# Reading a minibinder's interface with PurL

The target is phosphoribosylformylglycinamidine synthase subunit PurL, from a bioreactor metagenome.

Target sequence: MGLIPSPEDFLPCGAWEEGDLLFLVGPCNPALAGSLYIRSLGRPEAGRPLEFSGEAEKDFSERALRTARKKAAHSGRALAGGGLAAALAKDSAESGCGARIALGIPTRKDVVLFGEGGARALYSVPMSRVPLFKAIWSGYPCLELGRAGGDVLSVGGAFSLAVSRIQEIWRNN

Starting binder: MKKYRPIKLDNEALFRFLAKAFNEGESFALSSNEDVKIDIEGKEGIAKITSPSDSKERYLVMTDEGFYLSTEED

A model of the two together, with the target as the first chain:
């Protein structure tokens, strides 16, 4: 990749604002997504040379770039080590803003929270831009998690902790 | 057969674990999309903590009543 990035190609991490909706884009069950993806690689289309993961990553990257360029979110963070749980904690600590998260889907909460892999990101979206954000991510997995606000990060049925304590813990580690 | 001793984590201990994993590169390996299931009082959870300096297996296990760190016994 030889392109020089410009400021409009990026969103800040950890820039939640009170009242934003929080979204997870990408599969909620990376283990299932990984299995389906592996089967797709094992079944090439007739005469097609494109069997590798590059097309899935390109789709995610193009949508992420459009999200940044159109300023469709306040904050964006690609998921990495520690999965969604770590991303929530890190973004909450950086923004100084809590959230009320509900995982009201049938997928096991531990898989959603701690699963790693896949092209996934956590976005914080002002209510006025939700239609634009959803249009950009139409056709890609997108789960509304809850709302940013207050001084506690809470994930129903899992954990909660005051943002000030999260900030102190992250600063001292 | 390996045996494991579960210790319940409160929320602060859980967040210390998350911060350490995030900052120091320890990962929660759902190893290659495979689940590791550990039974704690009839409840199942997954997540394997991988640490290059740790000689004992440890699992972070989520149940309906909270999180446990399940550590391999001697």
């Amino acid at each position: 990749m030889g392109l020089i990035p410009s400021p409009e190609d990026f969103l800040p991490c950890g820039a939640w604002e009170e009242g934003d909706l929080l979204f997870l884009v990408g599969p909620c069950n990376p283990a299932l997504a990984g299995s389906l993806y592996i089967r797709s690689l094992g079944r090439p289309e007739a005469g097609r040379p494109l069997e590798f993961s590059g097309e899935a990553e390109k789709d995610f990257s193009e949508r992420a770039l459009r999200t940044a360029r159109k300023k469709a979110a306040h904050s964006g963070r690609a998921l990495a080590g520690g999965g969604l749980a770590a991303a929530l904690a890190k973004d909450s600590a950086e923004s100084g803003c809590g959230a009320r998260i509900a995982l009201g889907i049938p997928t096991r909460k531990d898989v959603v929270l701690f699963g790693e892999g896949g092209a996934r990101a956590l976005y914080s979206v002002p209510m006025s831009r939700v239609p634009l954000f959803k249009a950009i991510w139409s056709g890609y997995p997108c789960l509304e998690l809850g709302r940013a606000g207050g001084d506690v990060l809470s994930v129903g049925g899992a954990f909660s902790l005051a943002v000030s304590r999260i900030q102190e813990i992250w600063r001292n580690n | 057969m390996k045996k494991y001793r579960p210790i319940k984590l409160d929320n602060e201990a859980l967040f210390r674990f998350l911060a350490k994993a995030f900052n120091e590169g320890e990962s929660f390996a759902l190893s290659s999309n495979e689940d590791v299931k550990i039974d704690i009082e009839g409840k199942e959870g997954i997540a394997k903590i991988t640490s290059p300096s740790d000689s004992k297996e440890r699992y972070l296990v989520m149940t309906d009543e909270g999180f446990y760190l399940s550590t391999e016994e001697d």

All structures here are computer models, and the binding outcomes are predictions drawn from them, not measurements.

## The third strand

Would you expect changing the binder's glutamate 44 to isoleucine and alanine 47 to threonine to help it engage the target? Yes, the prediction is that it should. Neither position had a steady contact; now Ile44 grazes target Arg108 and Asp110, and Thr47 grazes Asp110 and Phe114. Removing a negative charge near Asp110 may help, though neither change is tested alone. Despite losing contacts at binder Leu30 and Ile46, this candidate becomes the reference.

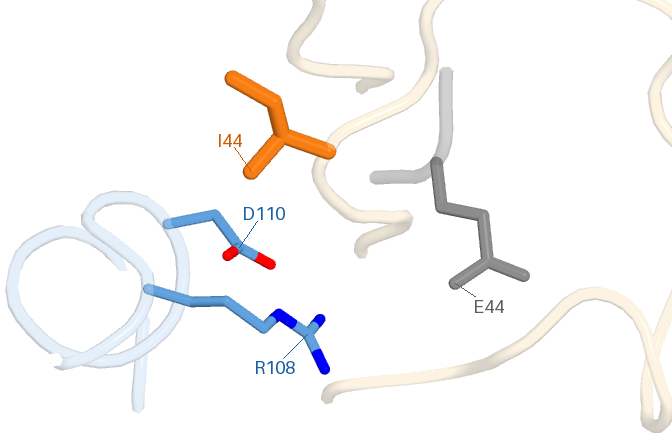
Glutamate 44 to isoleucine beside target Arg108 and Asp110, with the old side chain gray, the new one orange and target residues blue. The close-ups each come from a single predicted structure, whose polar contacts are dashed; only those that persist from model to model count as bonds in the text.

## The first helix and second strand

Is a candidate with alanine 13 to serine, leucine 18 to tyrosine and serine 27 to threonine likely to gain or lose affinity? It is predicted to lose a great deal. In the reference, helix residue Leu18 rests against target Ala85, Ser27 brushes target Glu116, and Ala13 has no steady partner. The candidate finds no reliable placement, leaving the cause open.

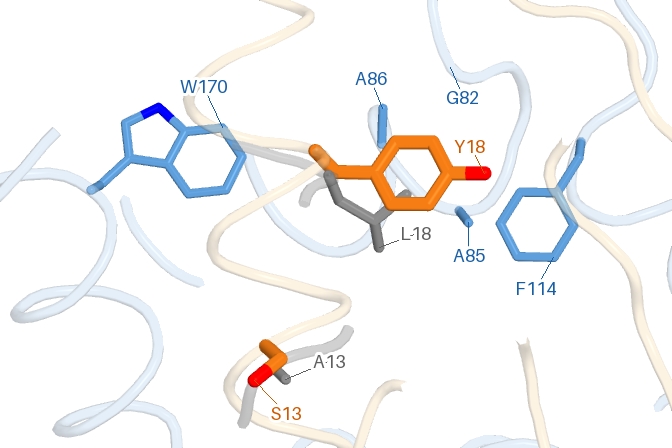
Leucine 18 to tyrosine and alanine 13 to serine, with target Ala85, Ala86 and Phe114.

Do glutamate 12 to lysine, leucine 18 to glutamine, phenylalanine 28 to histidine and leucine 60 to methionine make binding tighter or looser? Much looser, in the model, and the pose is uncertain. Lys12 puts a positive charge where Glu12 formed a salt bridge with target Arg165. Gln18 and His28 bring polar groups to positions that lay against target Ala85 and Phe114, while Met60 alters another Phe114 contact. Any of these could contribute.

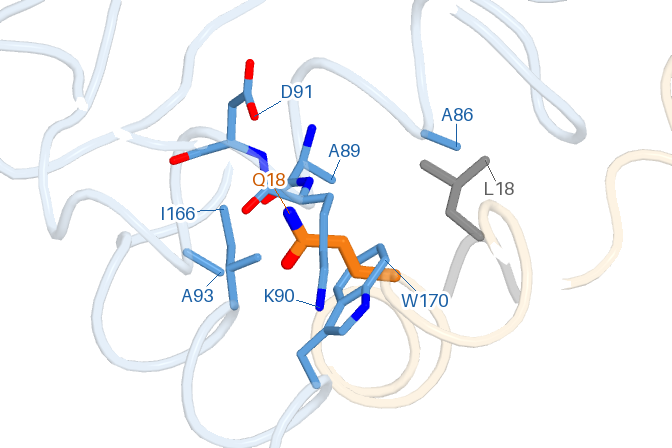
Leucine 18 to glutamine laid onto the reference pose, with target Ala86, Ala89 and Trp170.

With leucine 18 to tyrosine alone, would the binder lose its grip? Yes, its predicted grip loosens sharply, and no clear pose emerges. In this setting, the bulkier ring may not fit where leucine met target Ala85.

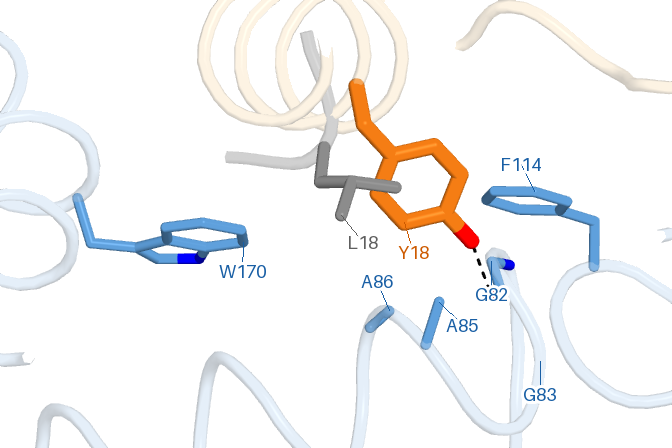
Leucine 18 to tyrosine near target Ala85, Ala86 and Phe114.

Does pairing leucine 18 to tyrosine with leucine 30 to isoleucine compromise binding? Yes, predicted binding suffers badly. Tyr18 adds target Phe114 to its Ala85 contact, Ile30 adds target Ala31 and Gly115 to Val111, and binder Ile46 regains a backbone hydrogen bond to target Asp110. These gains do not explain the decline.

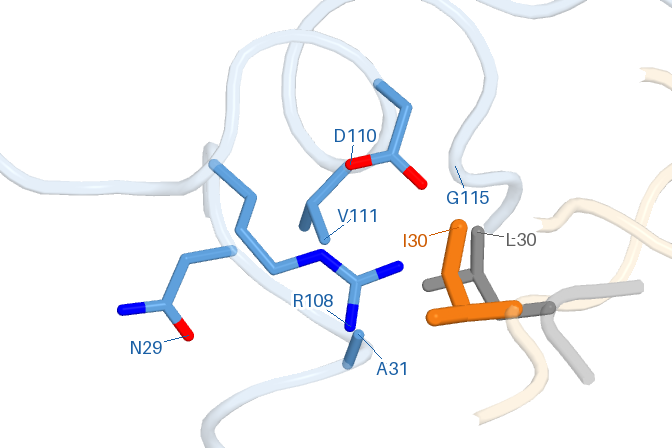
Leucine 30 to isoleucine among target Ala31, Val111 and Gly115.

Would leucine 18 to tyrosine with serine 27 to threonine help engagement? No, it is expected to hinder it severely. With no dependable pose, Thr27, at a position that only skimmed target Glu116, appears unable to make up for the tyrosine.

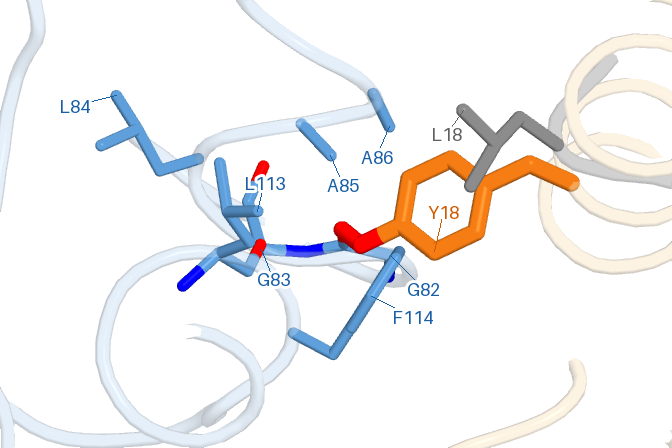
Leucine 18 to tyrosine alongside target Gly82, Ala85 and Phe114.

Is leucine 30 to isoleucine, by itself, likely to gain or lose affinity? It is predicted to gain. This second-strand position keeps its contact with target Val111 and adds Gly115. Isoleucine branches close to the backbone, which suits strands and may fill the space beside the glycine. This is the new reference.

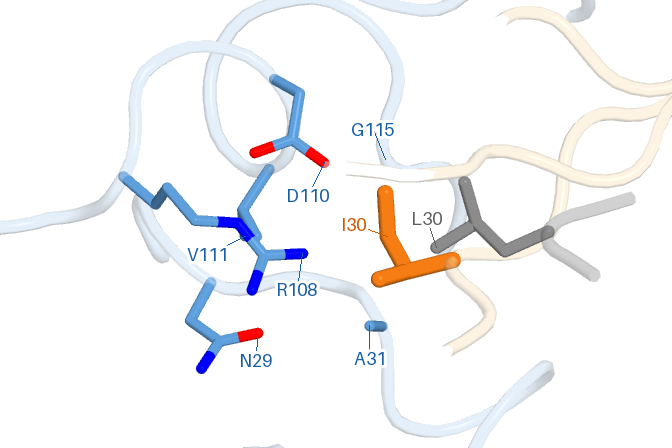
Leucine 30 to isoleucine next to target Val111 and Gly115.

Do leucine 18 to tyrosine, glutamate 26 to tyrosine, serine 27 to threonine and arginine 58 to lysine tighten or loosen binding? They tighten it in the model, and all four carry forward. Where leucine met target Ala85, Tyr18 also reaches Ala86, Phe114 and Phe159. Positions 26 and 27 keep their light contacts, and 58 still has no steady one. Given its earlier losses, tyrosine seems to need the right companions to settle between the target's alanines and aromatic rings, though which companions matter is unresolved.

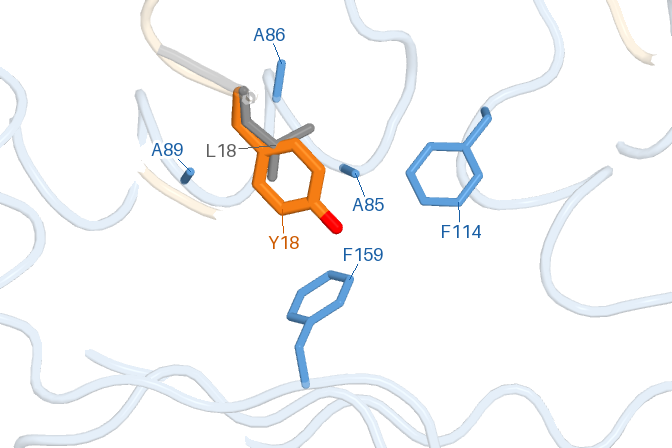
Leucine 18 to tyrosine with target Ala85, Ala86, Ala89, Phe114 and Phe159.

## The helix face and nearby loops

Would phenylalanine 15 to glutamine, alanine 19 to isoleucine and leucine 60 to glutamate loosen the grip? Yes, drastically, according to the prediction, with no settled pose. Phe15 sat in a greasy pocket of target Ala89, Leu153, Phe159, Leu161 and Ile166, a poor home for an amide. Ile19 may crowd target Trp170, and Glu60 puts charge where leucine met target Phe114. Their effects cannot be separated.

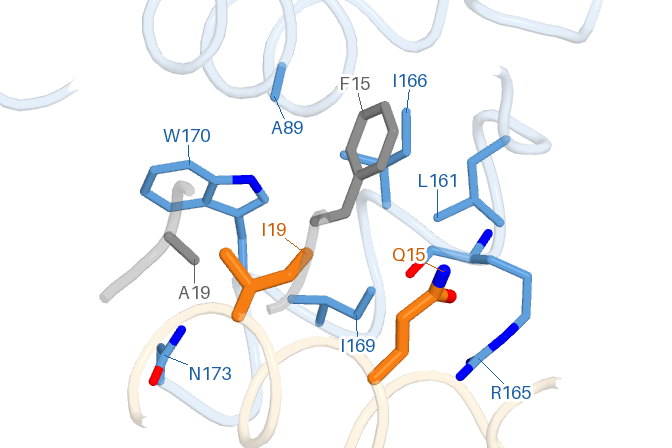
Phenylalanine 15 to glutamine and alanine 19 to isoleucine laid onto the reference pose, with target Leu161, Ile166 and Trp170.

Do alanine 19 to methionine, lysine 20 to serine, threonine 27 to asparagine and serine 32 to aspartate compromise binding? Yes, heavily in the model, which cannot place the binder with confidence. Of the four, only Ala19 was nestled against the target, at Trp170 and Asn173. A long methionine may lack room there, though the other changes could also matter.

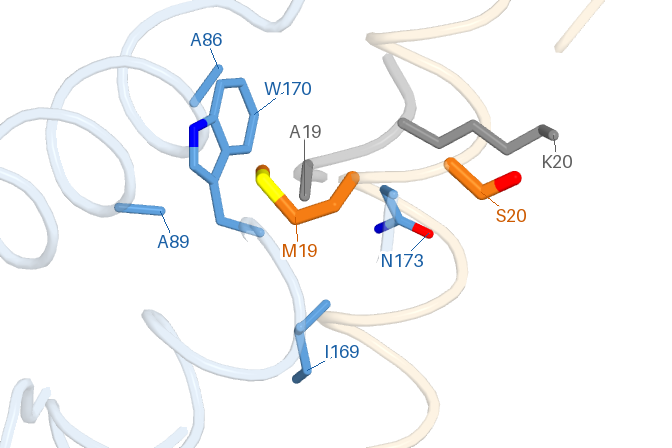
Alanine 19 to methionine and lysine 20 to serine, with target Ile169, Trp170 and Asn173.

Would aspartate 54 to glutamate help engagement? No, predicted engagement seems unaffected. This loop position keeps its charge and has no steady target contact either way. Binder Ala19 picks up a backbone hydrogen bond to target Asn173 without evident benefit, and the reference stands.

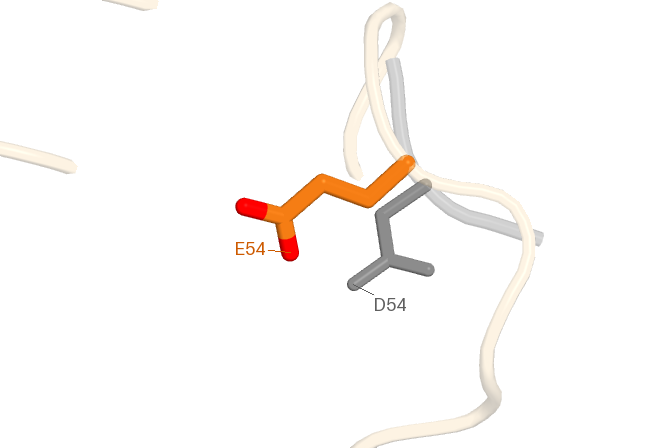
Aspartate 54 to glutamate, with no target residue close enough to draw.

## The aromatic contacts and their surroundings

Are phenylalanine 22 to isoleucine, phenylalanine 28 to tryptophan, alanine 29 to aspartate and glutamate 34 to methionine likely to raise or lower affinity? Predicted affinity falls steeply. Phe22 lay against target Ala86, Lys90 and Trp170, whereas Ile22 meets only Gly82. Trp28 gives up target Gly82, Phe114 and the backbone hydrogen bond to Glu116, which it now merely grazes. Positions 29 and 34 remain without steady contacts. Binder Phe15, Tyr18 and Ile44 also lose partners, suggesting that the whole interface shifts.

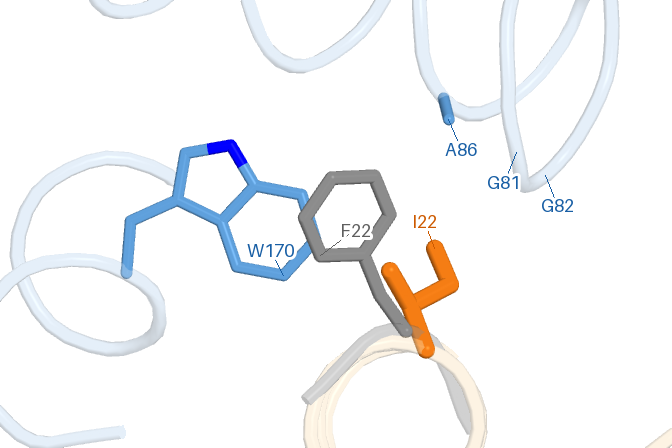
Phenylalanine 22 to isoleucine, with the old binder laid onto the new pose near target Gly82, Ala86 and Trp170.

Does phenylalanine 15 to tyrosine bind more tightly or more loosely than the reference? Far more loosely, by prediction, and without a trustworthy pose. The only addition is a hydroxyl. The pocket around target Leu153, Leu161 and Ile166 probably offers it neither room nor a hydrogen-bonding partner, and a dislike of polar groups would fit the Gln15 result too.

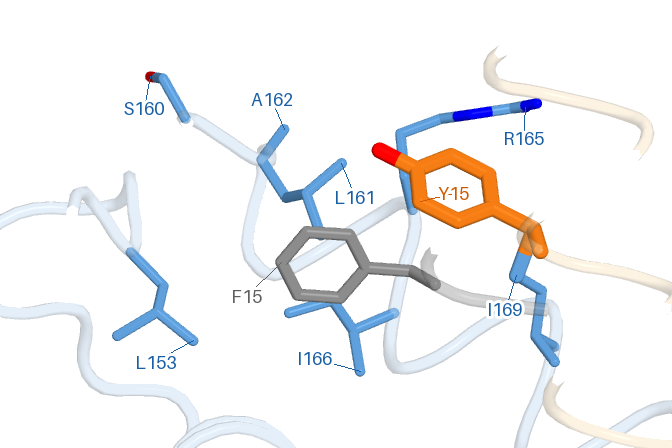
Phenylalanine 15 to tyrosine beside target Leu153, Leu161 and Ile166.

With phenylalanine 17 to leucine, tyrosine 26 to leucine and lysine 37 to leucine, would the binder lose its grip? No, its modeled grip tightens, and this becomes the reference. Positions 17 and 37 have no steady contacts before or after, and Leu26 skims target Gly81, Gly82 and Glu116 as tyrosine did. Binder Tyr18 gains target Ala89, so the benefit may be indirect, through better seating of the helix.

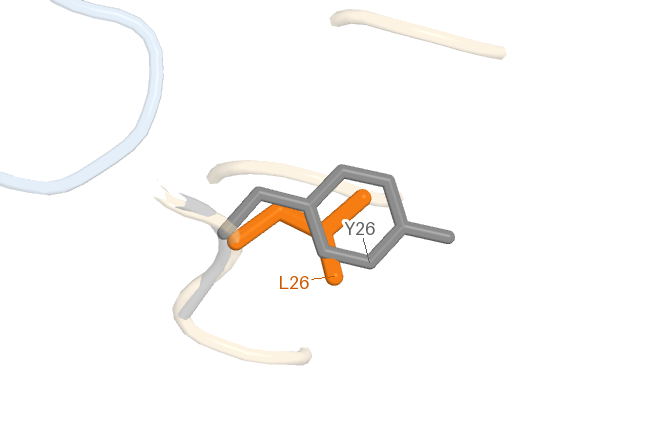
Tyrosine 26 to leucine, with no target residue near enough to show.

## Around target Phe114 and Phe159

Do methionine 62 to glutamine and phenylalanine 67 to leucine compromise binding? Yes, predicted binding is much weaker and the placement unclear. On the fourth strand, Met62 touched target Lys109, Asp110 and Ala158; on the fifth, Phe67 covered Phe114, Ala158 and Phe159. A more polar side chain and a smaller one probably cover this patch less well, though either could dominate.

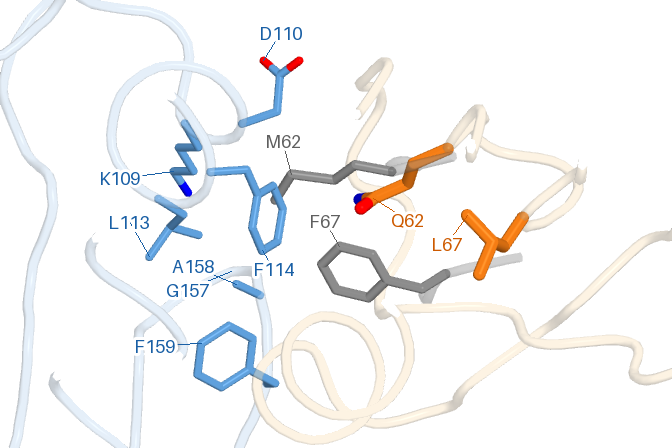
Methionine 62 to glutamine and phenylalanine 67 to leucine laid onto the reference pose, with target Asp110, Phe114, Ala158 and Phe159.

Would tyrosine 18 to leucine, leucine 26 to tyrosine and phenylalanine 67 to proline help engagement? No, they are predicted to hinder it greatly, leaving no convincing pose. Two rings that met target Phe114 and Phe159 disappear together. Leu18 and Tyr26 each appeared in earlier references, so suspicion falls on proline, which lacks the backbone NH used in strand pairing, but it is not tested alone.

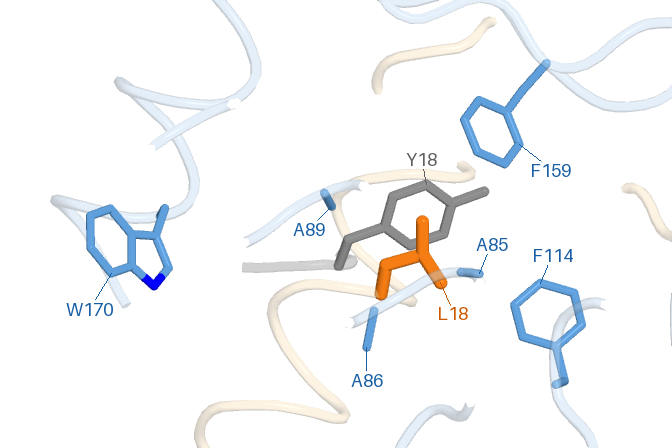
Tyrosine 18 to leucine among target Ala85, Ala89, Phe114 and Phe159.

Is a candidate with leucine 14 to alanine and alanine 21 to serine likely to gain or lose affinity? A large loss is predicted. Ala14 no longer reaches target Phe159, and Ser21 drops a light contact with target Gly81 and Gly82. Binder Asn11, Phe15 and Tyr18 each lose a partner, and new contacts from Tyr18 and Met62 do not compensate. Leu14 may help brace the helix.

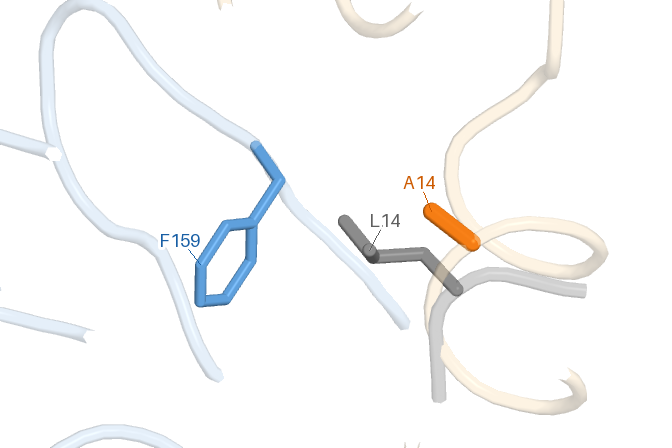
Leucine 14 to alanine opposite target Phe159.

## What the target wants

The best design is the reference that introduced Leu17, Leu26 and Leu37. It also carries Tyr18, Thr27, Ile30, Ile44, Thr47 and Lys58, and is predicted to bind far better than the start, with a confidently modeled interface.

Final binder: MKKYRPIKLDNEALFRLYAKAFNEGLTFAISSNEDVLIDIEGKIGITKITSPSDSKEKYLVMTDEGFYLSTEED

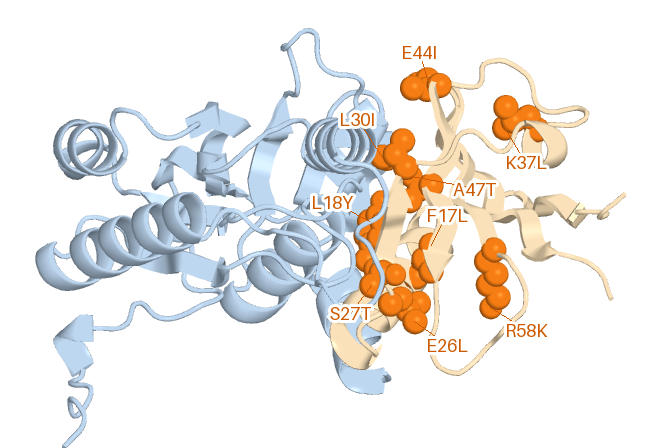
The final complex, with the target pale blue, the binder pale orange and side chains that differ from the start as orange spheres.

The predictions favor a hydrophobic helix face: Phe15 in the target's Leu153, Leu161 and Ile166 pocket, Leu14 on Phe159, and a small Ala19 and aromatic Phe22 against Trp170. Tyr18 bridges the target's alanines and phenylalanines, but is favored only with suitable companion changes.

On the strands, they favor Phe28, Leu60 and Phe67 around target Phe114, Met62 by Ala158, and a branched Ile30 at Val111 and Gly115. Polar links accompany this core: binder Glu12 pairs with target Arg165, while Asn11, Asn23 and the Phe28 backbone hydrogen-bond to target Ser160, Trp170 and Glu116, respectively.

The clearest thing to avoid is a polar group at binder position 15. On the weaker evidence of combined changes, the predictions also disfavor bulk at 19, smaller side chains at 14, 22 or 67, replacing Phe28, and reversing the charge at 12.